# Side chains at the interface of a nanobody and FeoC

The target was the ferrous iron-sensing transcriptional regulator FeoC from Sodalis: MQLRDALELMGQADARALSLRLRLPQAMAAAMLERLEMMGQAERMTGDDTTAGACRACSRSARCRLPCYRLRSPAA

The starting nanobody, numbered sequentially along its chain, was: EVQLLESGGGEVQPGGSLRLSCAASGFTVRDYWMSWYRQAPGKQREWVSVILTGGSTDYAESVKGRFTISRDNAKNTLYLQMSSLRAEDTAVYYCAKYVYDADSLTAYWGQGTLVTVKP

Backbone model:
Amino acid sequence: MQLRDALELMGQADARALSLRLRLPQAMAAAMLERLEMMGQAERMTGDDTTAGACRACSRSARCRLPCYRLRSPAA
Amino acid sequence: EVQLLESGGGEVQPGGSLRLSCAASGFTVRDYWMSWYRQAPGKQREWVSVILTGGSTDYAESVKGRFTISRDNAKNTLYLQMSSLRAEDTAVYYCAKYVYDADSLTAYWGQGTLVTVKP
Repeated sequence: MQLRDALELMGQADARALSLRLRLPQAMAAAMLERLEMMGQAERMTGDDTTAGACRACSRSARCRLPCYRLRSPAA
Repeated sequence: EVQLLESGGGEVQPGGSLRLSCAASGFTVRDYWMSWYRQAPGKQREWVSVILTGGSTDYAESVKGRFTISRDNAKNTLYLQMSSLRAEDTAVYYCAKYVYDADSLTAYWGQGTLVTVKP
């Protein structure tokens, strides 16, 4: 099981979307995303970048204000 | 060597309470993501609860408000306090340790403890 593969296919996602796709506890999916961010493999999206993909579904819920992530691109 | 030993299972009437314990050896419980799973006869193993290293907890919807996960760092033990038990809670309960490394998630399981909620 690889979180990076799921995130690549989805483009961008929050822990709720990844939890549903991977059938993992949401708190664990969140911790895995934070780990990938610390390792430089994923980045937290900010501002208007969160308007697409699986992250949009979460933003419609008052209970669901989760950070949105995407895979970090190699340096240009 | 990692070892997880569950205990505290038994028979209980509907509405009753039980506390499950998972004694850990070979590692420090606080340093890892720890979880409870259960498997009813003829069904797939299902997640029940998790506690993260920072102390954040989460629960399956079917047990929210009735079950509480906790840990005692001095005893190196994970707990599941179960209350308001129902017949559908009958299962073998497993303690699990997770290791997440290089985007690879590995689980280590105990032998399980049986909880029977008699109708």

All structures and binding outcomes here were computed predictions, and none was measured in an experiment.

## CDR3 and CDR1 against the target

The predicted effect of D to G at binder position 103, in CDR3, was weaker binding than in the starting design. The aspartate had touched target Q2, L3, R4 and L36, hydrogen-bonded to the backbone of L3 and R4, and formed a salt bridge with R4. Glycine gave no reliable pose, perhaps because it had no side chain to reach this surface.

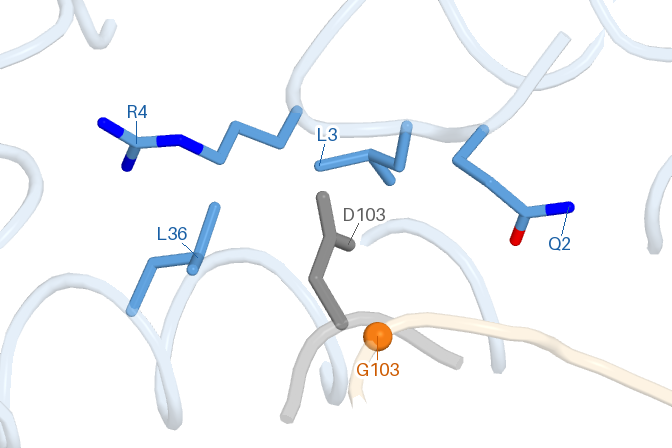
D to G at position 103 near target Q2, L3, R4 and L36, with the old side chain gray, the new residue orange and the target blue. Each close-up shows one of several predicted models, with close polar atoms joined by dashes; the text follows the consensus of the predictions, so the two can differ.

Per the model, binding moved downward after W to F at position 33, in CDR1. The tryptophan had rested on the target's helical M28, A31 and M32. The complex became uncertain with phenylalanine, whose smaller ring probably covered this nonpolar patch less well.

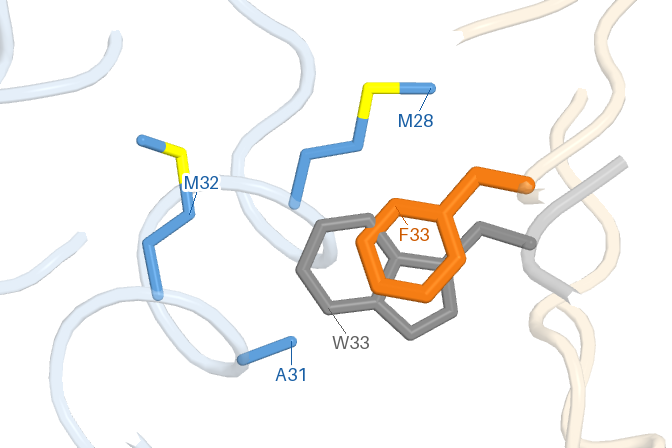
W to F at position 33, beside target M28, A31 and M32.

With Y to F at position 100, in CDR3, the binder was predicted to hold the target less avidly. The tyrosine had lain against target M32 and R35, with a backbone hydrogen bond to R35. Phenylalanine lacks only the hydroxyl, so these contacts did not explain why the design had no dependable pose.

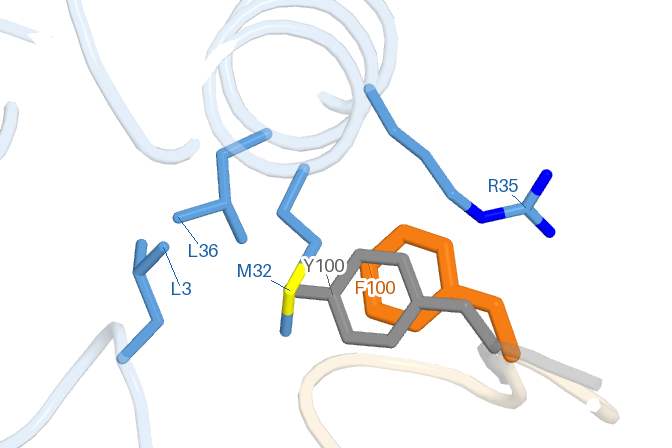
Y to F at position 100, with target L3, M32, R35 and L36.

Next came S to H at position 104, in CDR3, which greatly helped predicted binding. Serine had only grazed target M1, whereas histidine sat against Q2. Binder W47 gained contact with target L24 and a hydrogen bond to its backbone, and binder L105 formed a backbone-to-backbone hydrogen bond with target M1, although binder V50 left target M28. The larger side chain may have helped seat the whole interface. This became the working design.

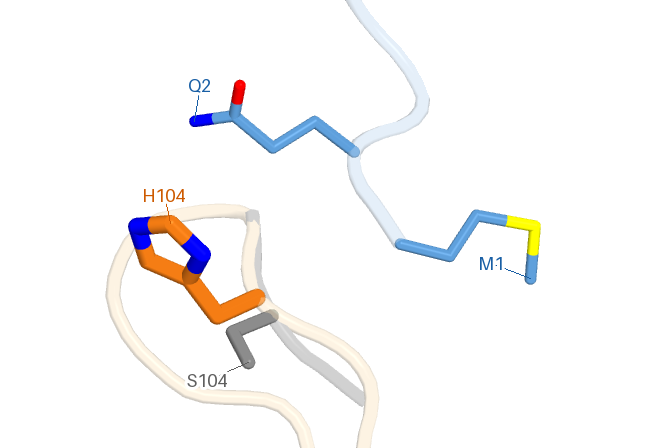
S to H at position 104, next to target M1 and Q2.

## CDR2 near target A27

Against FeoC, S to I at position 56 made for a better binder in the model. Serine had made no consistent contact, and isoleucine only brushed target A27. A little added nonpolar surface may have helped, though so light a touch hardly explained the gain. I56 joined H104 in the working design.

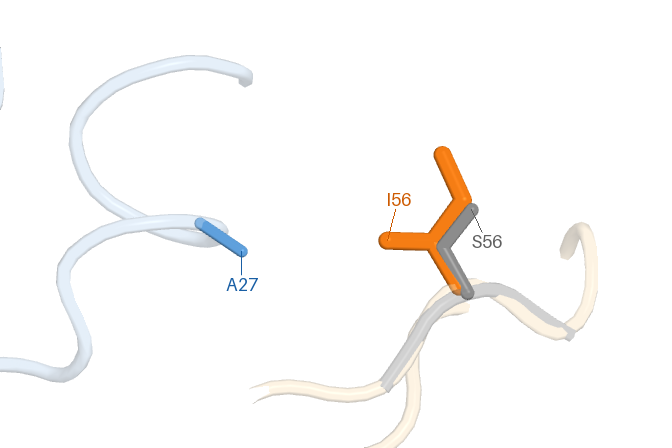
S to I at position 56, near target A27.

The expected effect of D to Y at position 58 was much weaker binding. The aspartate had touched target A27 and hydrogen-bonded to its backbone. Tyrosine left the pose unresolved, suggesting that a bulky ring could not stand in for a short hydrogen-bond acceptor.

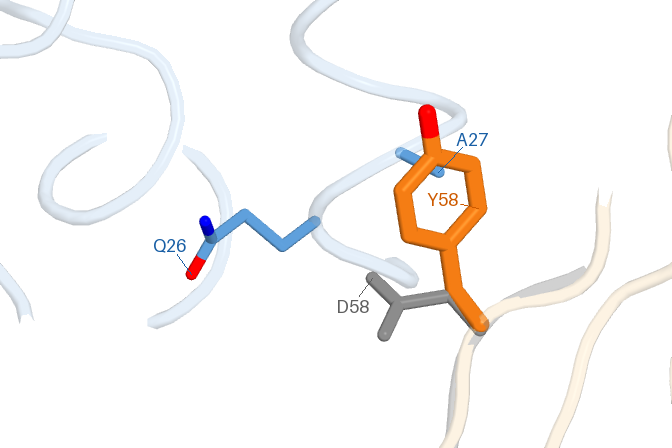
D to Y at position 58, laid onto the earlier design's pose beside target Q26 and A27.

## The surface around target M28 and M32

Modelled binding fell far below the working design after W to F at position 33 together with Y to L at position 100. The original rings had covered target M28, A31, M32 and R35, and no reliable complex emerged without them. F33 had already been unfavorable alone, but the share of L100 could not be separated.

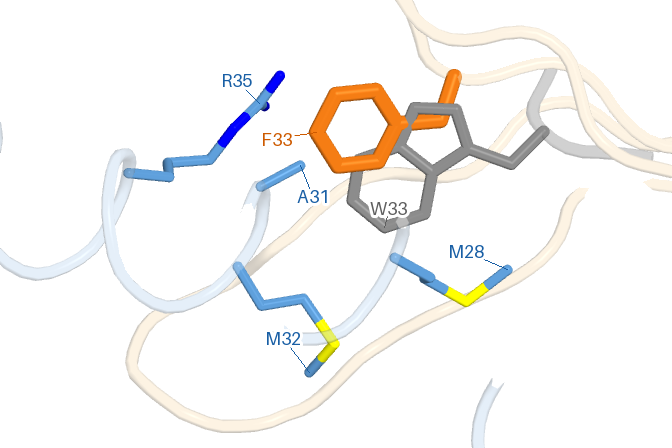
W to F at position 33, with target M28, A31, M32 and R35.

With L to V at position 52 and L to Q at position 105, the nanobody was expected to bind far less avidly. L52, in CDR2, had met target A27 and M28, while L105, in CDR3, had nestled among target L24, M28 and M32. The new design could not be placed with confidence. A polar amide plausibly suited that greasy patch poorly, though its effect was not isolated.

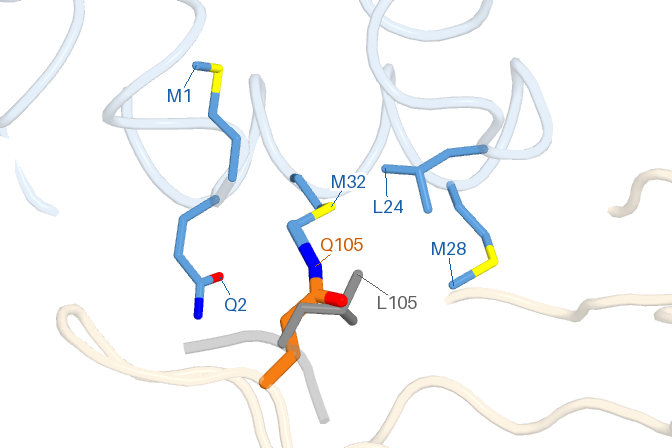
L to Q at position 105, among target M1, Q2, L24, M28 and M32.

The next design carried W to V at position 33, which badly hurt predicted binding. Tryptophan's contacts with target M28, A31 and M32 gave way to an uncertain pose. Like phenylalanine, valine is hydrophobic, so the position seemed to need breadth as well.

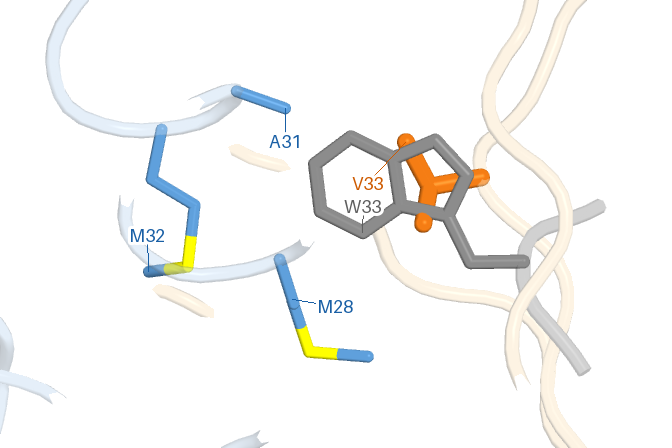
W to V at position 33, facing target M28, A31 and M32.

On its own, L to V at position 52 made for a far worse predicted binder. Valine kept target A27 but traded M28 for A31. Binder D58 gained a hydrogen bond to the backbone of target Q26, while in the framework Q44 lost its hydrogen bond to target R23 and W47 lost its hold on target L24. The shorter side chain apparently shifted how the whole nanobody sat.

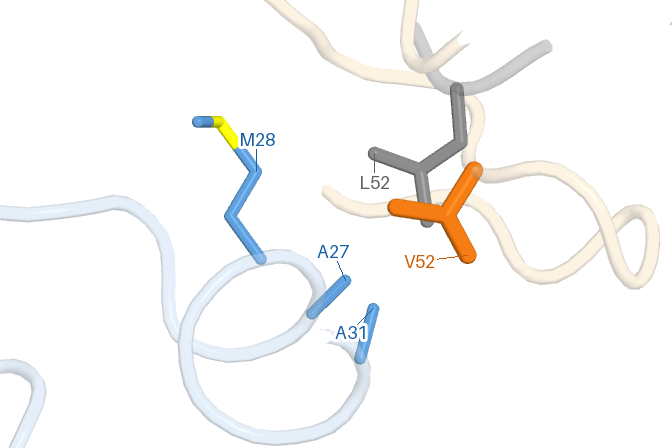
L to V at position 52, with target A27, M28 and A31.

The computed result of Y to G at position 98, in CDR3, was much weaker binding. The ring had leaned on target L24 and M28, and glycine yielded no trustworthy pose. Removing the ring probably left a gap and may have loosened the loop.

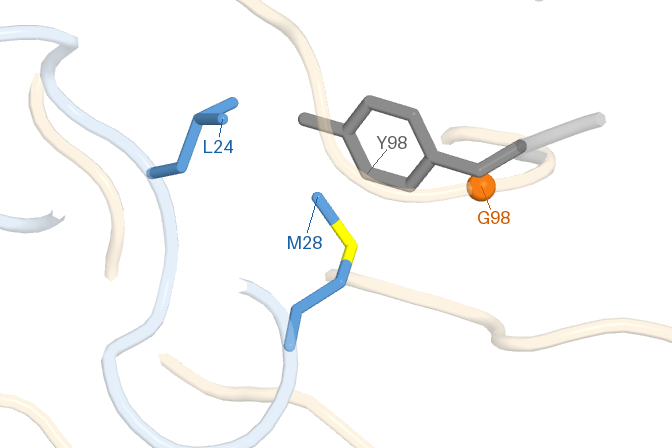
Y to G at position 98, laid onto the earlier design's pose near target L24 and M28.

## CDR3 near target R4 and L36

In the model, binding dropped steeply after D to W at position 103. The aspartate had touched target Q2, L3, R4 and L36, whereas tryptophan gave no settled arrangement. The rigid indole may have been too bulky for this site.

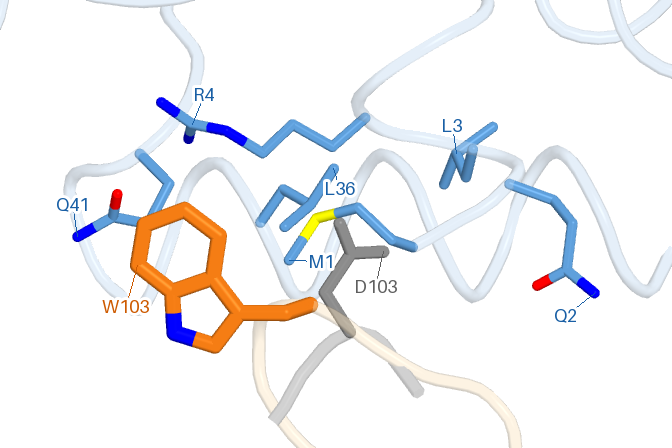
D to W at position 103, with target M1, Q2, L3, R4, L36 and Q41.

With Y to F at position 98 and D to Q at position 103, the binder was predicted to bind more avidly. F98 kept the contacts with target L24 and M28, so the hydroxyl appeared dispensable. Q103 gave up target Q2, L3 and R4, salt bridge included, but stayed on L36 and reached Q41 with a hydrogen bond. Binder Y37 also met target P25, and binder L105 gained a backbone hydrogen bond to target Q2. Neither replacement could be credited alone, and both entered the working design.

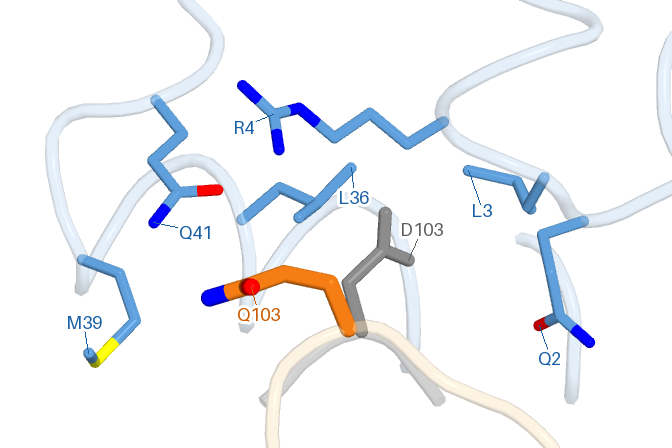
D to Q at position 103, among target Q2, L3, R4, L36, M39 and Q41.

Then came Q to M at position 103, which left predicted binding about the same. Methionine kept contact with target L36 and Q41, lost the hydrogen bond and added M39. Extra nonpolar contact may have offset the missing bond. The working design retained glutamine.

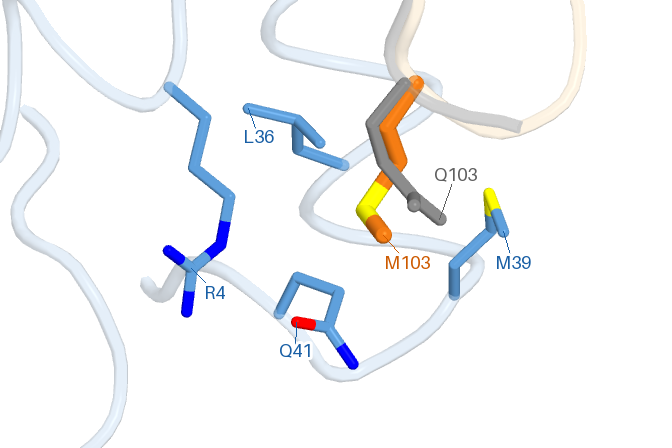
Q to M at position 103, beside target R4, L36, M39 and Q41.

## CDR2 near target P25

Together, V to F at position 50 and D to Y at position 58 made for a far worse binder in the prediction. V50 had rested on target P25, and D58 had hydrogen-bonded to the backbone of target A27. The pose became unreliable, possibly through crowding. Y58 had been very unfavorable alone, so the effect of F50 remained unknown.

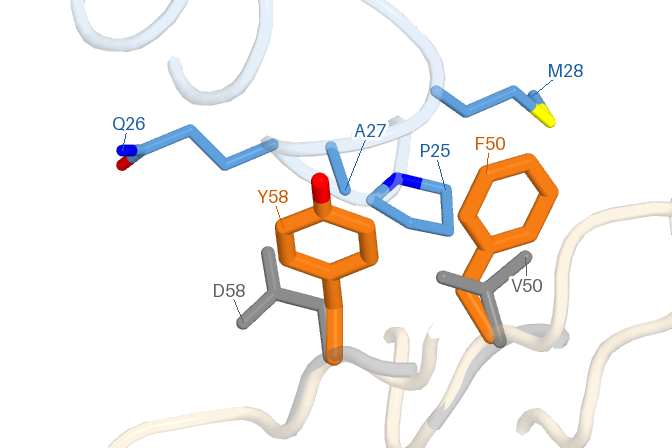
V to F at position 50 and D to Y at position 58, laid onto the earlier design's pose by target P25, Q26, A27 and M28.

## CDR3 between the target's N-terminus and helical face

The expected effect of Q to Y at position 103 with L to V at position 105 was much weaker binding. Y103 kept the interactions with target L36 and Q41, reached M1 and R4, and made backbone-to-backbone hydrogen bonds with M1 and Q2. Binder A102 also met target M39. However, V105 no longer reached target L24, and binder Y37, L52 and H104 lost their packing against target P25, M28 and Q2, respectively. These losses seemingly outweighed the gains, though neither replacement was tested alone.

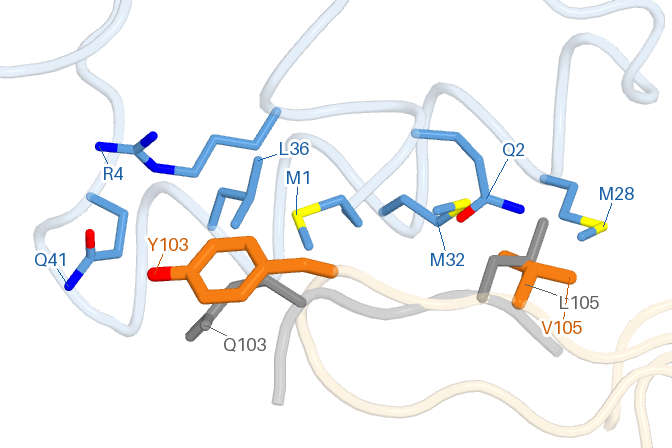
Q to Y at position 103 and L to V at position 105, with target M1, Q2, R4, M28, M32, L36 and Q41.

Computed binding moved sharply downward after L to I at position 105. Isoleucine still touched target L24, M28 and M32, but its backbone hydrogen bond went to M1 instead of Q2. Binder Y37, L52 and Q103 lost contact with target P25, M28 and L36, respectively. Branching nearer the backbone may have nudged the loop and disturbed the wider fit.

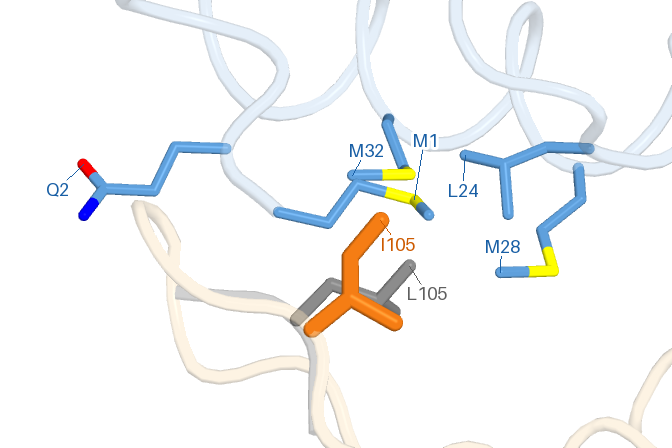
L to I at position 105, among target M1, Q2, L24, M28 and M32.

## The whole interface

The best design combined S to I at position 56, Y to F at position 98, D to Q at position 103 and S to H at position 104. Its interface was modelled with confidence, and its predicted binding was far better than the start's.

Its sequence was: EVQLLESGGGEVQPGGSLRLSCAASGFTVRDYWMSWYRQAPGKQREWVSVILTGGITDYAESVKGRFTISRDNAKNTLYLQMSSLRAEDTAVYYCAKFVYDAQHLTAYWGQGTLVTVKP

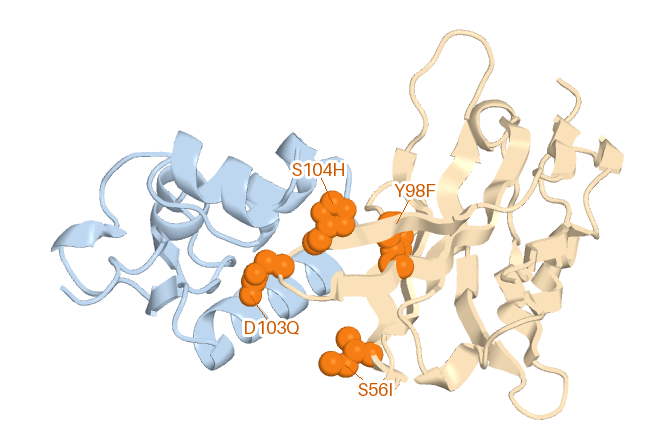
The final complex, with the target pale blue, the binder pale orange and side chains that differ from the start as orange spheres.

The predictions favored closely fitted hydrophobic cover over target L24, A27, M28, A31 and M32. On the binder, that meant tryptophan at 33, leucine at 52 and 105, an aromatic ring at 98, and tyrosine at 100, which also reached target R35. Binder Y37, Q44, W47 and V50 held the target loop from R23 to P25.

Around this core, the model preferred histidine at 104 against target Q2, isoleucine at 56, and aspartate at 58 for the backbone of target A27. Alongside binder F98, a flexible glutamine or methionine at 103 suited target L36 and Q41. The predictions disfavored smaller side chains at 33, phenylalanine at 100, glycine at 98 or 103, beta-branched residues at 52 or 105, and bulky rings at 58 or 103.